A binder for this site on a lactate/malate family dehydrogenase from Eubacteriales must satisfy two kinds of chemistry at once. The site includes a hydrophobic β-strand whose backbone needs hydrogen-bond partners, and it is flanked by acidic loops that are costly to take out of water.

The target sequence is: MAIKPRKISIVGSGHVGSHCGFSLITQGVCDELFMIDIDESKSKAQALDLADAVSYLPHKVHIEKGTFSDCKDSDIVVISVADSSEGSLRRQ

The starting design, a 64-residue minibinder, is: PSSVGVVVLFKKGSKYSVKIYGYDKNIFKSEIEYLEYQAKRYEHNEDLAELLKKALKIAKKEEQ

Predicted starting complex, target first:
Amino acid sequence: MAIKPRKISIVGSGHVGSHCGFSLITQGVCDELFMIDIDESKSKAQALDLADAVSYLPHKVHIEKGTFSDCKDSDIVVISVADSSEGSLRRQ
Amino acid sequence: PSSVGVVVLFKKGSKYSVKIYGYDKNIFKSEIEYLEYQAKRYEHNEDLAELLKKALKIAKKEEQ
């Protein structure tokens, strides 16, 4: 199928963003996963949680905190925009 | 308000495509309307606004 590493960026580290990240690592559809949020402490925490989870899964995924610049070279960018998460996305 | 949704930008060859999942079709008549709403709503967040406007531009092109 894909020969090169698949890079995915998730913007929004709320509950929707974490569920998307978990689904991606369990399905083995990406090789690199970047968690992005305007609150970088949120994206760093989510990246660490997912990296811990990956250690118990059969797929190797490189997960780290990213920045919005990582979206430009990603194969897939997932933007989780929910009405209830507006405050958290605005907090920077 | 329940404007939940996930906007996905993905590559098809040398160009990006957009798909939107989970938005309430009783509130938004189209993906374009949903994206216009979200781009306006987050306009004060420069980075997020840029992404949403890019998604809107791509969605408008795909409509043609």

All structures and changes in binding described here come from computation, and none has been checked by experiment.

The binder begins with its first strand paired against the target: Gly5, Val7, Leu9 and Lys11 form backbone hydrogen bonds with the target's Val81, Ile79, Val77 and Asp75, respectively. Its two helices contribute further contacts, notably with target Val81 and Phe68. Each variant is made from the current lead, initially this design.

## Variant 1: K11S

Binder Lys11, in the first strand, rests against target Asp75 and bonds to its backbone. The K11S variant is predicted to be neither a stronger nor a weaker binder, and the lead stands. Serine keeps the backbone bond without the side-chain contact, which suggests that the lysine side chain adds little.

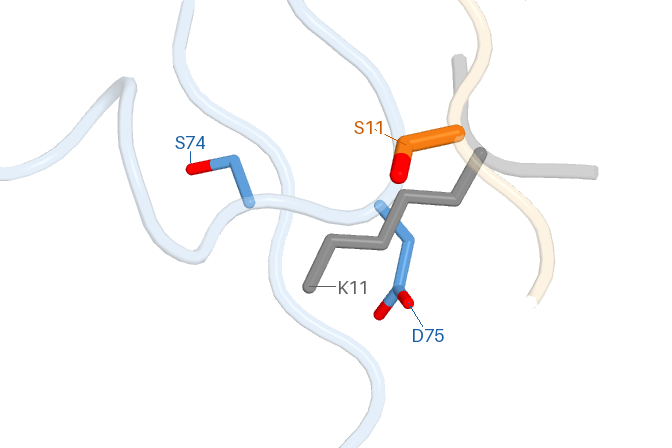
K11S is shown beside target Ser74 and Asp75, with the old side chain in gray, the new one in orange and target residues in blue. Dashes in these pictures mark polar contacts in a single prediction; the discussion ignores those that don't recur across predictions.

## Variant 2: V7T, L9P, F10Y, D47E

In the binder's first strand, Val7, Leu9 and Phe10 lie against target Ile79, Val77 and Ile76, while Asp47 in the second helix meets target Phe68. Set against the current lead, this variant has far inferior predicted binding and is discarded. The pose shifts, and positions 7, 9 and 11 lose their backbone bonds, although Tyr10 reaches target Cys71, Lys72 and Val77. Proline lacks the amide hydrogen needed for strand pairing, making L9P a likely cause, but it is not tested alone.

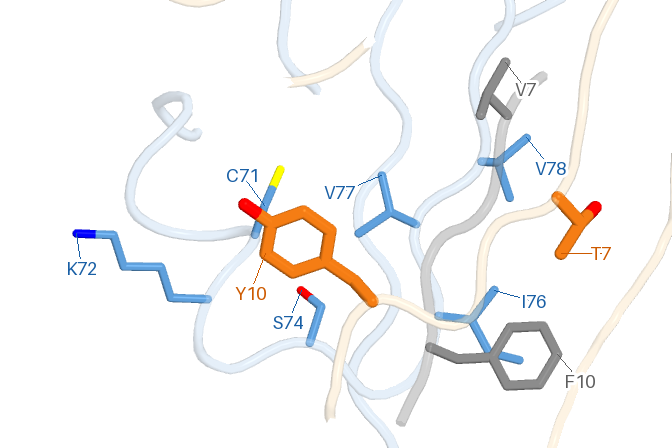
F10Y and V7T are shown near target Cys71, Lys72, Ile76 and Val77, with the old binder laid onto the new pose.

## Variant 3: F10T

The mutation replaces the binder's Phe10, whose ring leans on target Ile76. The modelled hold on the target tightens, and F10T enters the lead. Threonine only grazes target Asp75 and Ile76, so the contacts do not explain the gain. Its preference for β-strands may help, and the ring appears dispensable.

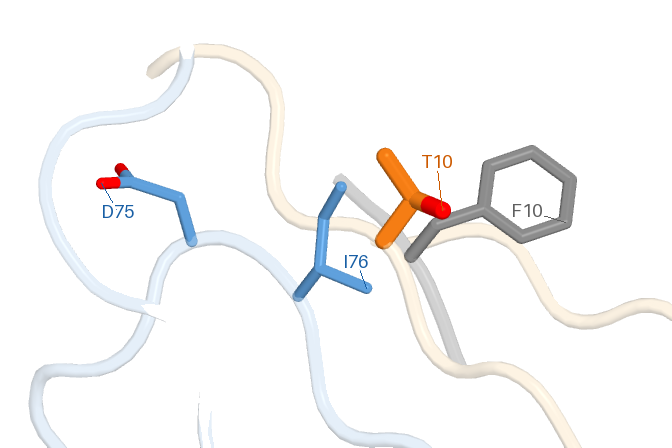
F10T is shown beside target Asp75 and Ile76.

## Variant 4: S2Q, T10I, K29Y, E33D

Binder Thr10 skims the target, whereas loop residues Ser2 and Lys29 and first-helix Glu33 make no lasting contact. The variant is predicted to bind about as strongly as the current lead, which is retained. Ile10 now meets target Ile76, Tyr29 meets target Arg91, and binder Ser3 bonds to the backbone of target Asp83. These additions are either of little value or offset by other costs.

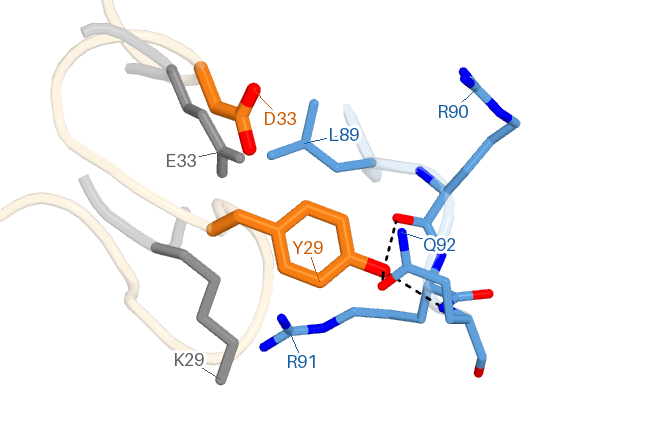
K29Y and E33D are shown with target Leu89, Arg90, Arg91 and Gln92.

## Variant 5: V6T

Val6, in the binder's first strand, brushes target Val16, Val78 and Ile79. Predicted binding of V6T is indistinguishable from that of the current lead, so the mutation is not adopted here. Threonine touches the same residues just as lightly, probably because it shares valine's size and branched shape.

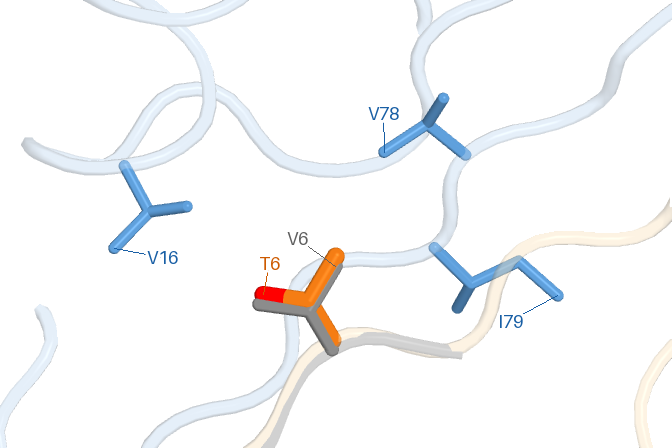
V6T is shown near target Val16, Val78 and Ile79.

## Variant 6: L9I, I27V, E33K, R41Q

Binder Leu9 sits against target Val77. Loop residue Ile27 and first-helix Arg41 lightly touch target Arg91 and Asp83, respectively, and Glu33 has no stable partner. The computed hold loosens, and the lead is unchanged. Ile9 keeps its backbone bond but loses side-chain contact, and in a shifted pose binder Val7 no longer packs against target Ile79. Poorer packing along the strand or removal of the arginine could be responsible.

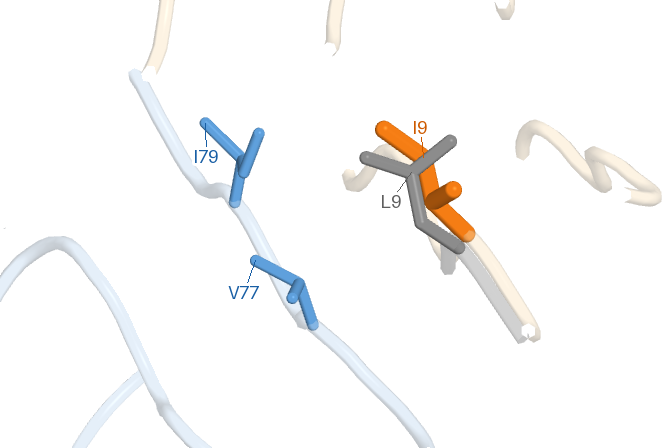
L9I is shown beside target Val77 and Ile79.

## Variant 7: P1K, V7M, L9I, N45I

Binder Val7 and Leu9 engage target Ile79 and Val77. In the loops, Pro1 grazes target Asp83 and Glu86, and Asn45 grazes target Ile38. This variant is expected to be neither the stronger nor the weaker binder, and is set aside. Met7 preserves valine's contacts, while Ile9 again keeps only its backbone bond. Ile45 meets target Ile38 and Phe68, and binder Asp47 forms a salt bridge with target Lys72, so gains may balance losses.

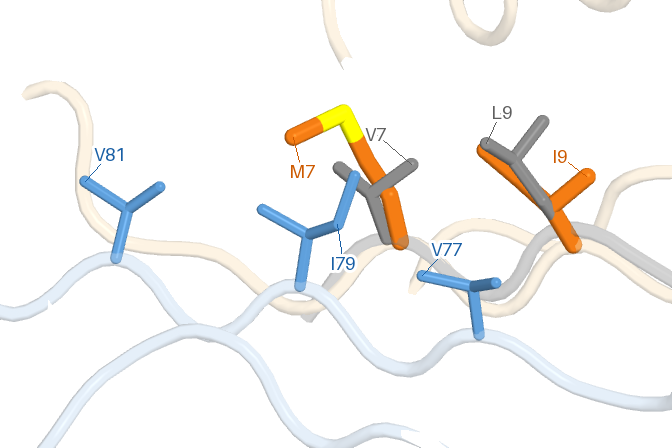
V7M and L9I are shown with target Val77, Ile79 and Val81.

## Variant 8: L9I, K11V, R41G, N45E

The binder's Leu9 and Lys11 pair with target Val77 and Asp75, while Arg41 and Asn45 only brush target Asp83 and Ile38. Predicted binding is inferior, and the current lead stays. Val11 retains lysine's contacts and Glu45 reaches target Phe68, but Gly41 leaves the interface, the pose shifts, and positions 7 and 9 lose their packing. Both weaker L9I variants also remove Arg41, which casts suspicion on that loss without isolating it.

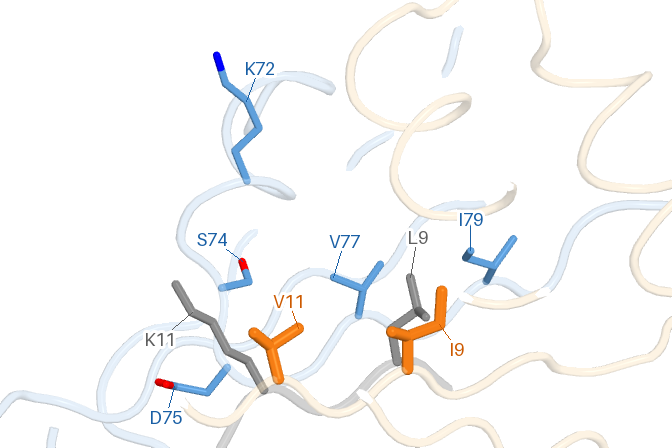
L9I and K11V are shown with target Lys72, Ser74, Asp75, Val77 and Ile79.

## Variant 9: T10R

Binder Thr10 makes glancing contact with target Asp75 and Ile76. With T10R, the modelled hold is neither tighter nor looser, and threonine is kept. Arginine makes the same faint contacts and no salt bridge, so a nearby acid does not appear sufficient to reward a positive charge.

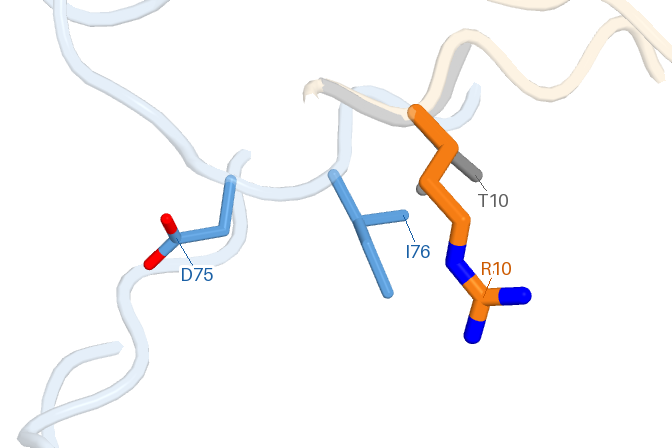
T10R is shown beside target Asp75 and Ile76.

## Variant 10: V6T, K11R, Y42M, N45H

Binder Val6 skims the target strand, Lys11 pairs with target Asp75, first-helix Tyr42 rests on target Val81, and Asn45 grazes target Ile38. The variant is predicted to be the stronger binder, and all four mutations are carried forward.

Arg11 adds a salt bridge with target Asp75 and hydrogen bonds to the backbone of target Asp73 and Ser74. His45 settles against target Ile38, Thr6 remains a light contact, and Met42 has no steady partner. Elsewhere, binder Ser3 and Arg41 bond to the backbone of target Asp83 and Val81, respectively. The comparison cannot assign the gain to any single mutation.

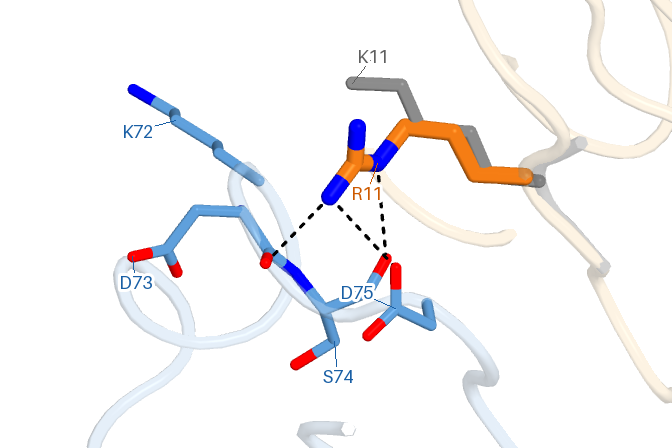
K11R is shown with target Lys72, Asp73, Ser74 and Asp75.

## Variant 11: R41I

From the binder's first helix, Arg41 now donates a hydrogen bond to the backbone of target Val81. R41I has inferior predicted binding and is not kept. Isoleucine makes no stable contact, and binder Ser3 loses target Ala82 and Asp83. A long hydrogen-bond donor seems to suit this acidic loop, consistent with the weaker variants carrying glutamine or glycine here.

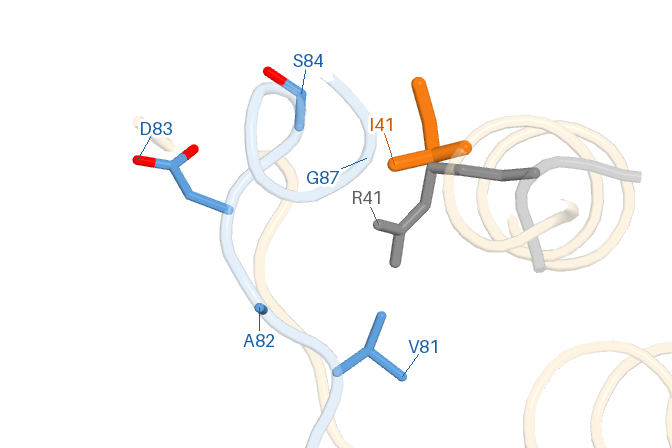
R41I is shown near target Val81, Ala82, Asp83, Ser84 and Gly87.

## Variant 12: T6N

Binder Thr6 lightly touches target Val16, Val78, Ile79 and Ser80. The mutation loosens the computed hold, so the lead remains. Asparagine gains a hydrogen bond to target Ser80, but the binder loses its Ser3 contacts and the packing of Leu48 against target Val81. Valine and threonine both favor β-strands more than asparagine does, which may outweigh the new bond.

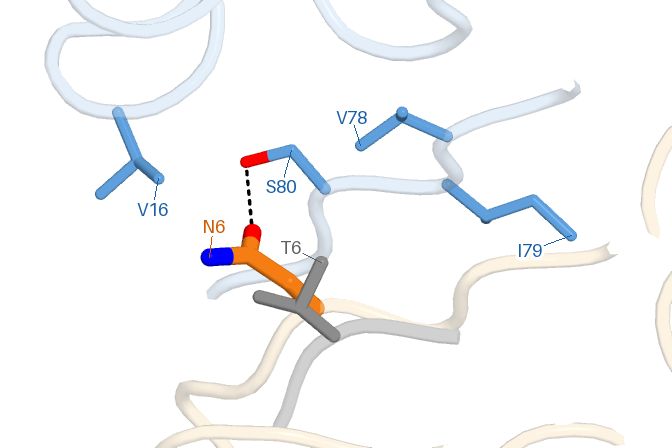
T6N is shown with target Val16, Val78, Ile79 and Ser80.

## Variant 13: V7Y

Binder Val7 meets target Ile79 through both backbone and side chain. V7Y is predicted to be by far the weaker binder and is dropped. Tyrosine preserves both interactions, yet binder Leu9 loses its packing against target Val77, and Ser3 disengages. The rigid ring probably crowds the interface in a way that the flexible methionine of variant 7 does not.

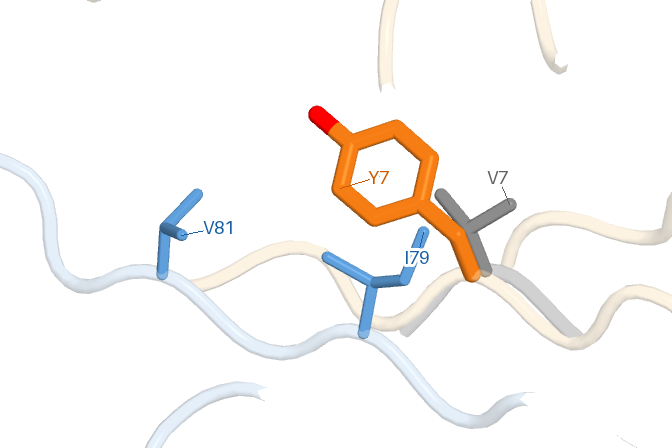
V7Y is shown beside target Ile79 and Val81.

## Variant 14: Q38P

Gln38, in the binder's first helix, only brushes target Val81. Predicted binding of Q38P is far inferior, and the current lead is retained. The variant cannot be placed reliably on the target, so its contacts are unknown. Proline interrupts helical hydrogen bonding and may distort the binder itself.

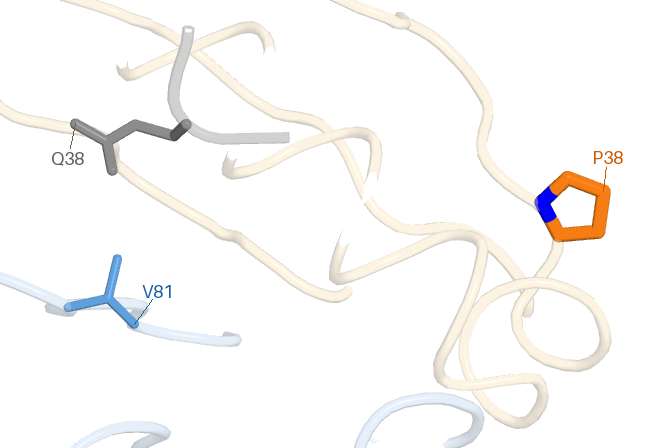
Q38P is shown near target Val81, with the variant laid onto the earlier design's pose.

## Variant 15: R11K

Binder Arg11 forms a salt bridge with target Asp75 and bonds to the backbone of target Asp73 and Ser74. Reversion leaves the modelled hold neither tighter nor looser, and arginine stays. Lysine gives up those interactions, keeping only backbone pairing and packing with Asp75. Arginine alone is therefore unlikely to explain variant 10, and since V6T was neutral earlier, Y42M, N45H or a combination is the likelier source.

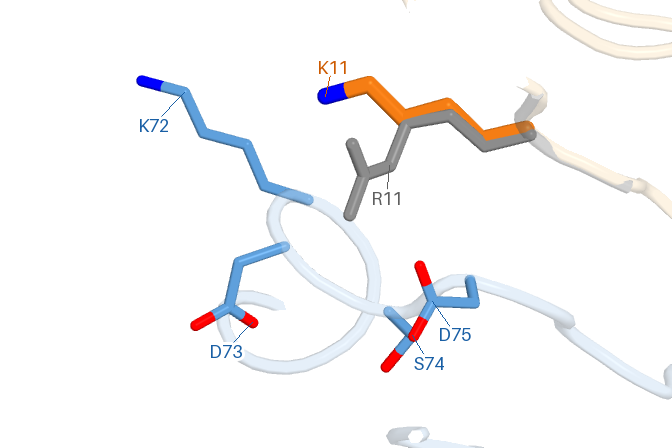
R11K is shown with target Lys72, Asp73, Ser74 and Asp75.

## Variant 16: S2P

Ser2, in the binder's N-terminal loop, has no lasting contact with the target. S2P is predicted to be the stronger binder and becomes the lead. Proline makes no steady contact either, so the interface offers no direct explanation. It may stiffen the loop that presents Ser3 to the target.

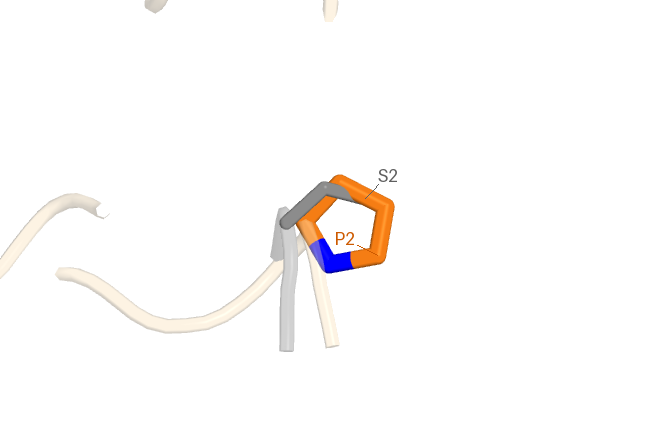
S2P is shown with no target residue close enough to be drawn.

## The resulting design

The best design is variant 16, which carries S2P, V6T, F10T, K11R, Y42M and N45H. It is predicted to bind far better than the starting design, through a confidently modelled interface.

Its sequence is: PPSVGTVVLTRKGSKYSVKIYGYDKNIFKSEIEYLEYQAKRMEHHEDLAELLKKALKIAKKEEQ

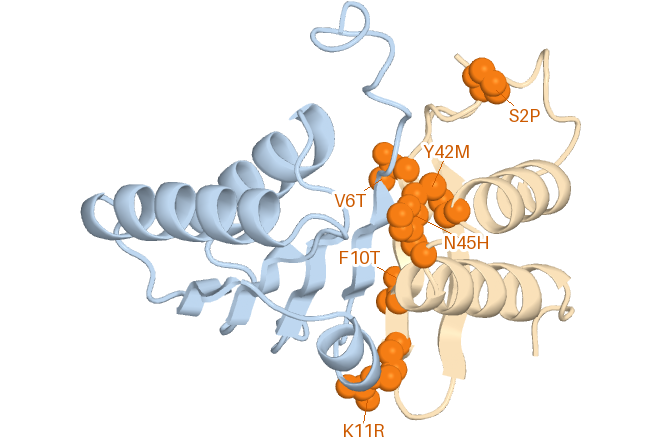
The final complex is shown with the target in pale blue, the binder in pale orange, and side chains that differ from the start as orange spheres.

## What the target asks of a binder

The predictions favor an unbroken strand pairing binder positions 7, 9 and 11 with target Ile79, Val77 and Asp75. Position 7 suits a nonaromatic hydrophobic side chain such as valine, and leucine packs better than isoleucine at 9. Position 11 tolerates arginine, lysine or serine, apparently because its backbone matters most. Valine or threonine suits position 6, and threonine or arginine is preferred to phenylalanine at 10.

Around this strand, the models favor Arg41 bonding to the backbone of target Val81, and proline at 2 beside Ser3, which holds target Ala82 and Asp83. Binder His45, Asp47, Leu48 and Leu51 cover the hydrophobic patch that includes target Ile38, Phe68 and Cys71, although none is tested alone.

The predictions argue against proline within the pairing strand or first helix, tyrosine at 7, asparagine at 6 and removal of Arg41. They also caution that an added hydrogen bond or salt bridge need not improve binding.